Engineer: The target is a peptidyl-prolyl cis-trans isomerase from Sordariomycetes.

Target sequence: MRASVLRPLVPRHNCFASAAPRSIFFSPSTNSSIKPSLQASVGLSARYFSSSPIANMSKVFFDVTWEGPVLDAQSRKTNEVKEQSGRINFKLYDDVVPKTAENFRALCTGEKGFGYKGSAFHRIIPEFMLQGGDFTRGNGTGGKSIYGEKFADENFNIKHTRPGLLSMANAGPNTNGSQFFVTTVKTSWLDGRHVVFGEVADDESMRVVKALEATGSGSGAIKYNKKPTIVDCGQL

Starting nanobody, numbered sequentially along the chain: EVKLVESGGGLVQPGGSLRLSCAASGSDFRPFWMGWYRQTPGKQRDLVADISLSGRTNYGDSVKGRFTISRDNTKNTVYLQMNSLKPEDTAVYYCYGVLGVNTDYWGQGTQVTVSS

In silico complex, binder last:
Amino acid sequence: MRASVLRPLVPRHNCFASAAPRSIFFSPSTNSSIKPSLQASVGLSARYFSSSPIANMSKVFFDVTWEGPVLDAQSRKTNEVKEQSGRINFKLYDDVVPKTAENFRALCTGEKGFGYKGSAFHRIIPEFMLQGGDFTRGNGTGGKSIYGEKFADENFNIKHTRPGLLSMANAGPNTNGSQFFVTTVKTSWLDGRHVVFGEVADDESMRVVKALEATGSGSGAIKYNKKPTIVDCGQL
Amino acid sequence: EVKLVESGGGLVQPGGSLRLSCAASGSDFRPFWMGWYRQTPGKQRDLVADISLSGRTNYGDSVKGRFTISRDNTKNTVYLQMNSLKPEDTAVYYCYGVLGVNTDYWGQGTQVTVSS
């Protein structure tokens, strides 16, 4: 009997609490030196600073290498298998899930001294999702957040409505670390259980996602020798 | 609680046939992939066959042409028709299903023995 599928074991707790009091709320509510002619004097909260809100999505990237089928312009498999590379750009929903988005952004830049660079997509299931972000163990049992080993589900406001959404993997309620998944179909039954925090930013990036999808299997194991690996990542 | 319940294993002569079944219960939705792995003592589990919710299939090289996987999505059940069985097909056959992120389900396994 195969005893276990690789579960997302939260990294062993080192009991190191990270009660970092982050001012995760942008003080966009404060401000900026944008002219306050609008709201600084009246409405006290939020973002009447205005000019910023719509353009504040963080943008990050993965540069990925993999071995797999070459896809044509319609993302259909050809008979050619080779080593390939490509970039996936993401937009993060900082305005809806600022803490979750900040975690991913900082793990892309590596600014806390650890992060996604060098890690792989360890579990890829065609017609479902690509999963990665386990940079401590590489097998679904590891990873950690910039806030400590795990952090709470921030909210479930964004639903799993389509391919190309970026969502947190977890081992149950309030166990977010660093593992994430990118949807390749609508996965609405995950709503209320996984925090959606971003999306694949453009069609060219989505073509790379489809190429990575083609390397997986029904069990999630990668079919080719050189599994998809994030060789570089950062903020744009 | 999701359970995978296997049936149909047993002893069969070379050249014979068996049909394995695996039903998934305890879930409000259909598994994305269901299928079968097999294992002989001391070896890793090998893919036998699997099938996606949309009907895409994969087969291990050693069973291609002899085994057929199918599924009934209304019953969340996968079937493996095993024809032209060889002694090399002797193994414990494990059903599996994929229902969630980082959540895979496995059956208890059923023994298939091909022996004269």
């Amino acid at each position: 009997m195969r005893a276990s599928v690789l579960r997302p074991l939260v990294p062993r707790h080192n009991c190191f609490a990270s009660a970092a009091p982050r001012s995760i709320f942008f003080s966009p509510s404060t401000n900026s030196s944008i002219k306050p002619s609008l709201q600084a004097s009246v409405g006290l909260s939020a973002r009447y600073f205005s000019s910023s809100p719509i353009a504040n999505m963080s943008k990050v990237f993965f540069d990925v290498t993999w071995e797999g089928p070459v896809l044509d312009a319609q993302s259909r498999k050809t008979n050619e298998v080779k080593e390939q590379s490509g970039r996936i750009n993401f937009k993060l929903y900082d305005d809806v899930v600022p803490k979750t988005a900040e975690n991913f952004r900082a793990l892309c830049t590596g600014e806390k001294g650890f992060g996604y660079k060098g890690s792989a997509f360890h579990r890829i299931i065609p017609e479902f999702m690509l999963q990665g972000g386990d940079f401590t163990r590489g097998n679904g049992t590891g990873g950690k957040s910039i806030y400590g080993e795990k952090f709470a589900d921030e909210n479930f406001n964004i639903k799993h409505t389509r391919p190309g959404l970026l969502s947190m993997a977890n081992a149950g309620p309030n166990t977010n670390g660093s593992q994430f998944f990118v949807t390749t179909v609508k996965t609405s039954w995950l709503d209320g259980r996984h925090v959606v925090f971003g999306e694949v930013a453009d069609d060219e990036s989505m073509r790379v996602v489809k190429a990575l999808e083609a390397t997986g299997s029904g069990s999630g194991a990668i079919k080719y020798n050189k599994k998809p690996t994030i060789v570089d990542c950062g903020q744009l | 609680e999701v359970k995978l319940v296997e049936s149909g294993g047993g002893l069969v002569q070379p050249g014979g046939s068996l049909r394995l079944s695996c039903a998934a219960s305890g879930s409000d939705f259909r598994p994305f992939w269901m299928g079968w792995y097999r294992q002989t003592p001391g070896k890793q589990r090998d893919l036998v066959a699997d099938i996606s919710l949309s009907g895409r299939t994969n087969y291990g090289d050693s069973v291609k042409g002899r085994f057929t996987i199918s599924r009934d999505n209304t019953k969340n059940t996968v079937y493996l028709q095993m024809n032209s069985l060889k002694p090399e097909d002797t193994a414990v056959y494990y059903c599996y299903g994929v229902l969630g992120v980082n959540t895979d389900y496995w059956g208890q396994g059923t023994q298939v023995t091909v022996s004269s």

Analyst: All structures and binding outcomes here are computed, not measured.

Engineer: Is the nanobody with W33F and R56K a poorer binder than its parent, the starting design?

Analyst: Yes, it is predicted to be far poorer. In the parent, Trp33 in CDR1 hydrogen-bonds to the backbone of target Pro126 and rests against Gly218. Binder Arg56 in CDR2 forms a salt bridge with target Glu127, though near the like-charged Lys77. Phenylalanine lacks tryptophan's hydrogen-bond donor, which may matter, but the design has no reliable pose to check. The parent stays.

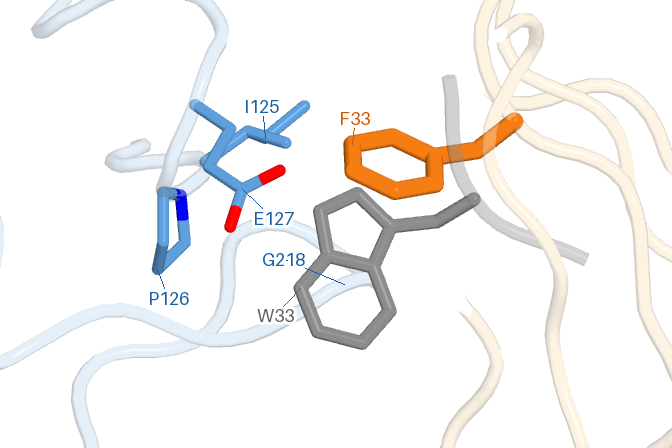
W33F near target Ile125, Pro126, Glu127 and Gly218, with the old side chain gray, the new one orange and target residues blue. Only one of the repeated predictions is pictured each time, with dashes for its possible hydrogen bonds; the text follows the consensus of the predictions, so the two can differ.

Engineer: What is the net effect of D50L and G100Y?

Analyst: Essentially none is predicted. In CDR2, Asp50 only grazes target Gly218 and Ser219, whereas leucine packs against them. In CDR3, Gly100's backbone hydrogen bond to target Arg123 gives way to tyrosine packing against Trp189 and Arg193. The binder shifts, gaining contacts elsewhere but losing its Asn102 bond to target Gln131. Gains and losses may cancel, and neither mutation is kept.

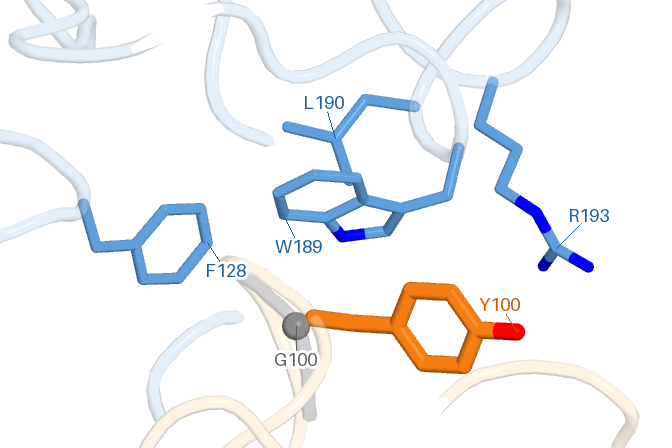
G100Y with target Phe128, Trp189, Leu190 and Arg193.

Engineer: Say we introduce R56L and N102G. Gain, loss or no real change?

Analyst: A large predicted loss, so the parent stands. Leucine cannot make Arg56's salt bridge to target Glu127, and glycine removes the CDR3 side chain that bonds to target Gln131. Either could be responsible, but the new contacts are uncertain.

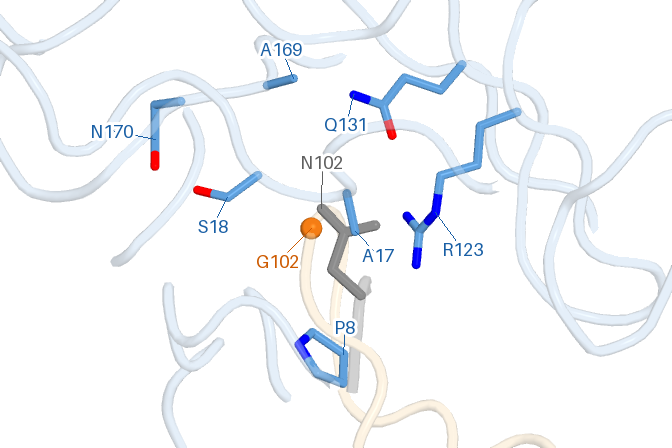
N102G with target Arg123, Gln131, Ala169 and Asn170.

Engineer: S54I with N102A: good idea or bad idea for binding?

Analyst: Bad idea by the prediction: binding drops sharply, and both are discarded. Ser54 in CDR2 hydrogen-bonds to target Glu127, as binder Asn102 does to target Gln131. Neither nonpolar replacement can do that, a plausible cause, although no dependable pose emerges.

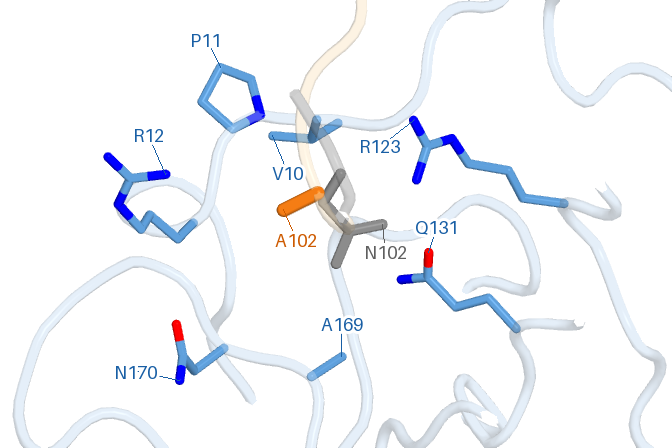
N102A with target Arg123, Gln131, Ala169 and Asn170.

Engineer: Do F29V and D50G hurt or help?

Analyst: They hurt predicted binding badly, and the parent stays. Phe29 in CDR1 lies against target Trp189, which the shorter valine may struggle to reach. Binder Asp50 contributes little contact, but glycine could loosen CDR2. Both explanations are tentative, since this design cannot be placed with confidence.

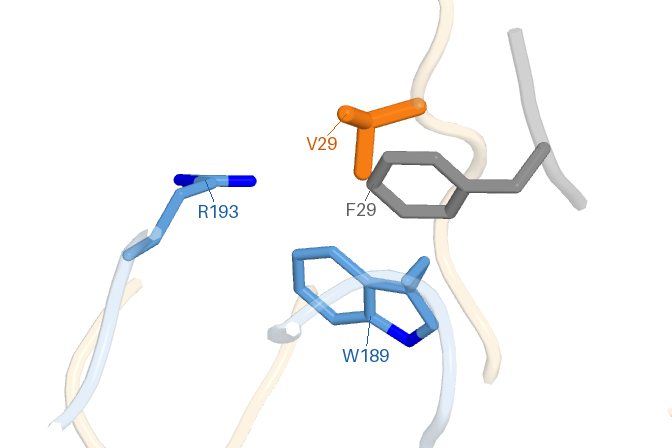
F29V, overlaid on the parent's pose, with target Trp189 and Arg193.

Engineer: Is binding impaired by F32K and L99F?

Analyst: No, it is predicted to be enhanced, and this design becomes the parent. Lys32 in CDR1 packs against target Phe128 and Trp189 as phenylalanine did, while position 99 in CDR3 only brushes Trp189 before and after. Lysine's long chain and positive charge can suit aromatic faces, but these contacts don't explain the gain or single out either mutation.

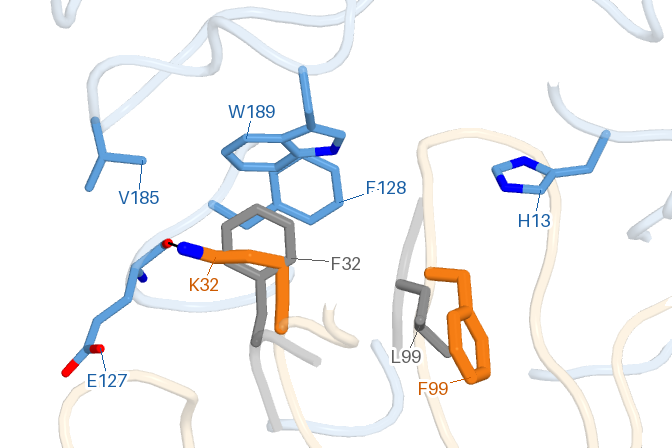
F32K and L99F with target Glu127, Phe128, Val185 and Trp189.

Engineer: Is the design with F29H and V98E a poorer binder than this new parent?

Analyst: Yes, far poorer as modelled, so it is dropped. Binder Phe29 packs against target Trp189 and Arg193, while histidine keeps only Trp189, adding a hydrogen bond to it. Binder Asp28 gains a salt bridge to Arg193. In CDR3, Glu98 takes valine's place against target Ile125 and Phe128. Putting a charge on that hydrophobic patch may outweigh the new polar contacts.

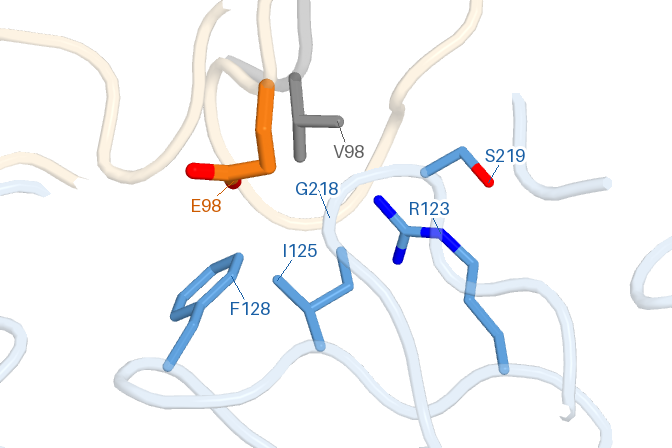
V98E with target Arg123, Ile125 and Phe128.

Engineer: What is the net effect of V98W and N102F?

Analyst: A large net loss in computed binding, leaving the parent unchanged. Tryptophan may be too bulky where Val98 meets target Ile125 and Phe128. Phenylalanine cannot supply the hydrogen bonds that this parent's Asn102 makes to target Asn170. Where the new rings would sit is unclear.

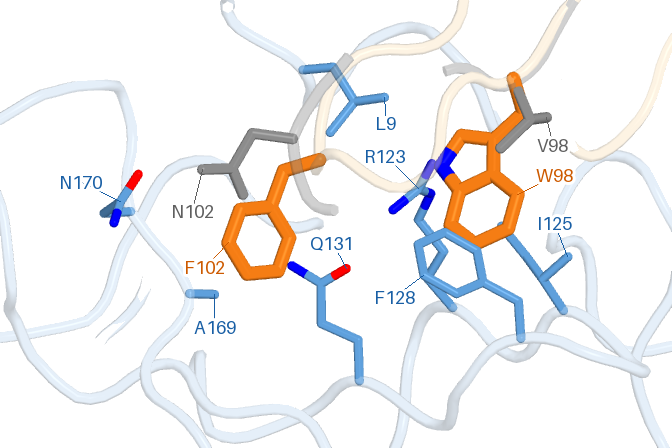
N102F and V98W, overlaid on the parent's pose, with target Ile125, Phe128, Gln131 and Asn170.

Engineer: Suppose we make S52T and V101P. Gain, loss or no real change?

Analyst: A heavy loss is expected, and neither is kept. Ser52 in CDR2 hydrogen-bonds to target Glu127. Val101 in CDR3 nestles against target Ala169, Phe181 and His194, its backbone bonding to Arg123. Threonine's extra methyl or proline's rigid ring might disturb those fits, but there is no trustworthy pose to tell.

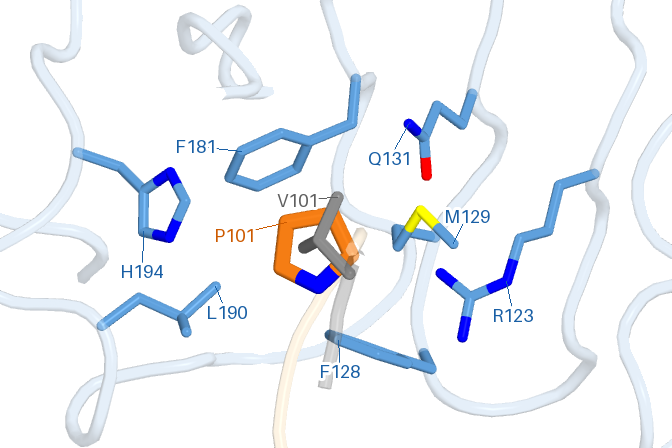
V101P with target Arg123, Gln131, Phe181 and His194.

Engineer: S52T with G100D: good idea or bad?

Analyst: Bad, as predicted binding falls steeply. Thr52 touches target Glu127 without serine's hydrogen bond, while binder Asp100 keeps the backbone bond to target Arg123. The binder shifts, separating its Phe29 from target Arg193 and its Lys32 from target Phe128. These losses may add up, and the parent stays.

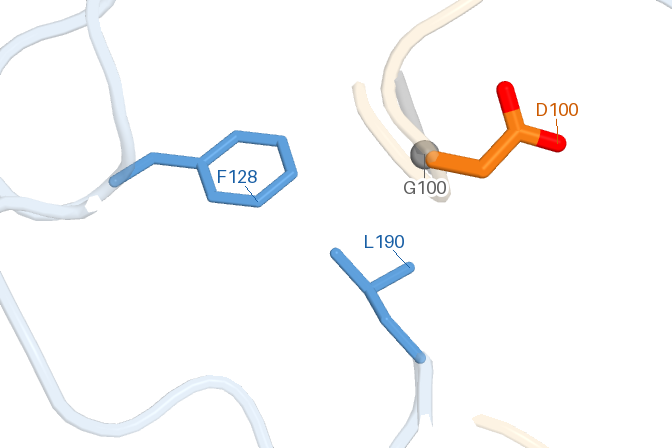
G100D with target Phe128 and Leu190.

Engineer: Say whether W33F with G100D hurts or helps.

Analyst: It hurts greatly in the prediction and is set aside. Phe33 retains tryptophan's contact with target Ile125 but loses Gly218 and the Pro126 backbone bond. In a shifted pose, binder Asp100 trades target Arg123 for a salt bridge to Arg193 and a hydrogen bond to His194. Those additions apparently fail to compensate.

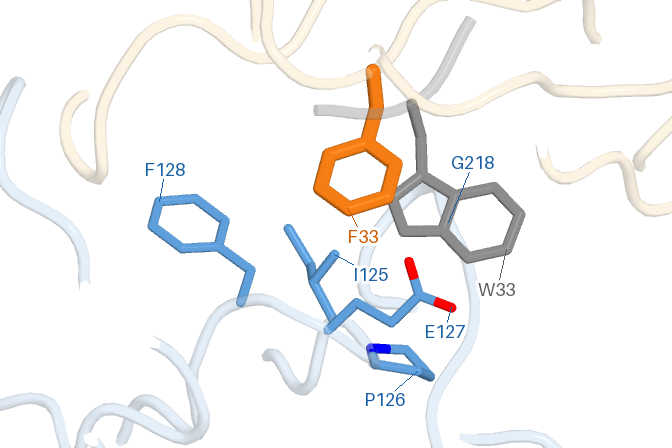
W33F with target Ile125, Pro126 and Gly218.

Engineer: Is binding impaired by G100D and V101P?

Analyst: Yes, predicted binding is impaired, so the parent remains. Both positions keep their backbone bonds to target Arg123. Proline loses target Ala169 but adds Met129, Leu190 and a backbone bond to Gln131. As the binder moves, its Thr103 backbone bonds to Arg123 and its Phe29 leaves target Arg193. The contacts alone don't explain the decline.

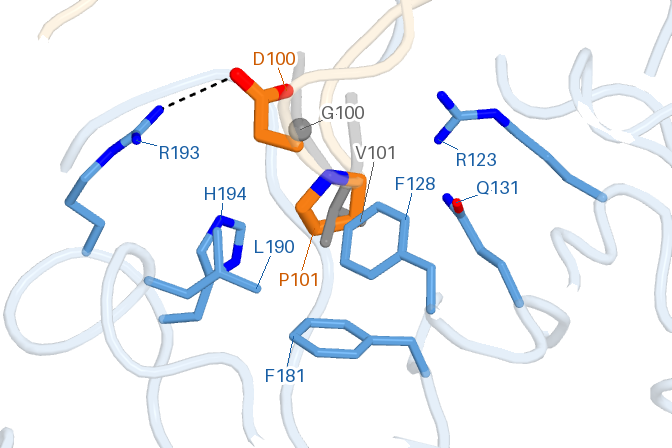
V101P and G100D with target Arg123, Gln131, Phe181, Leu190 and His194.

Engineer: Do R30G and V101P make a poorer binder than the parent?

Analyst: Yes, poorer as computed, and neither is kept. Position 30 in CDR1 has no stable target contact either way. Pro101 again loses target Ala169 and gains Leu190 and Gln131, while the pose shifts and binder Phe29 leaves target Arg193. The repetition casts suspicion on proline, though it never appears alone.

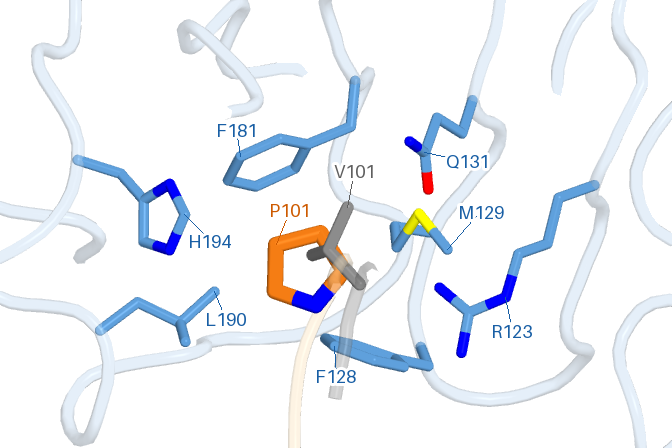
V101P with target Arg123, Gln131, Phe181, Leu190 and His194.

Engineer: What is the net effect of F29L and T103E?

Analyst: A net gain in predicted binding, and both carry forward. Leu29 keeps phenylalanine's packing against target Trp189 but gives up Arg193. In CDR3, Thr103 only skims target Arg123, whereas glutamate forms a salt bridge with Arg193. That arginine may prefer an opposite charge to an aromatic neighbor, though the mutations' contributions can't be separated.

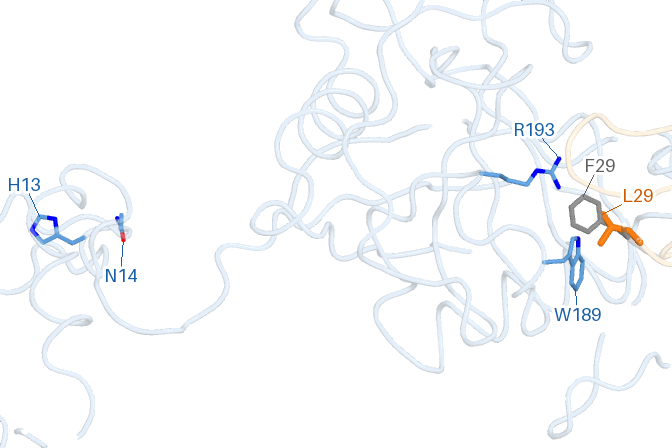
F29L with target Trp189 and Arg193.

Engineer: Which design is best overall?

Analyst: The one carrying F29L, F32K, L99F and T103E. It is predicted to bind far better than the start, with a confidently modelled interface.

Final sequence: EVKLVESGGGLVQPGGSLRLSCAASGSDLRPKWMGWYRQTPGKQRDLVADISLSGRTNYGDSVKGRFTISRDNTKNTVYLQMNSLKPEDTAVYYCYGVFGVNEDYWGQGTQVTVSS

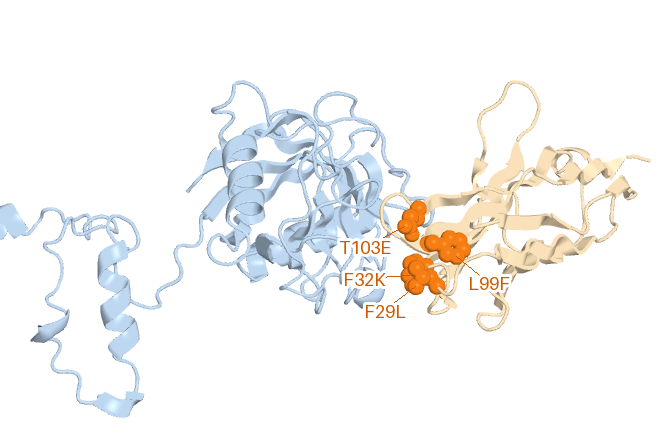
The final complex, with the target pale blue, the binder pale orange and side chains that differ from the start as orange spheres.

Engineer: What does this target want from a binder?

Analyst: The predictions favor compact hydrophobic side chains in CDR3: Val98 against target Ile125 and Phe128, and Val101 against target Ala169, Phe181, Leu190 and His194. Around them, binder Glu103 and Asp104 pair with target Arg193 and Arg123 respectively, the binder's Gly100 backbone bonds to Arg123, and its Asn102 bonds to target Gln131 and Asn170.

They also favor binder Leu29 and Lys32 against target Trp189, and Trp33 as a donor to the target's Pro126 backbone. Target Glu127 suits the small hydroxyl side chains of binder Ser52 and Ser54 and the charge of Arg56, while binder Tyr37 and Tyr96 hold target Ser219.

Because the mutations come in pairs, the cautions are inferences. The predictions disfavor charge or bulk at binder position 98, proline at 101, aspartate at 100, and removing the hydrogen bonds at 33, 52, 54 or 102.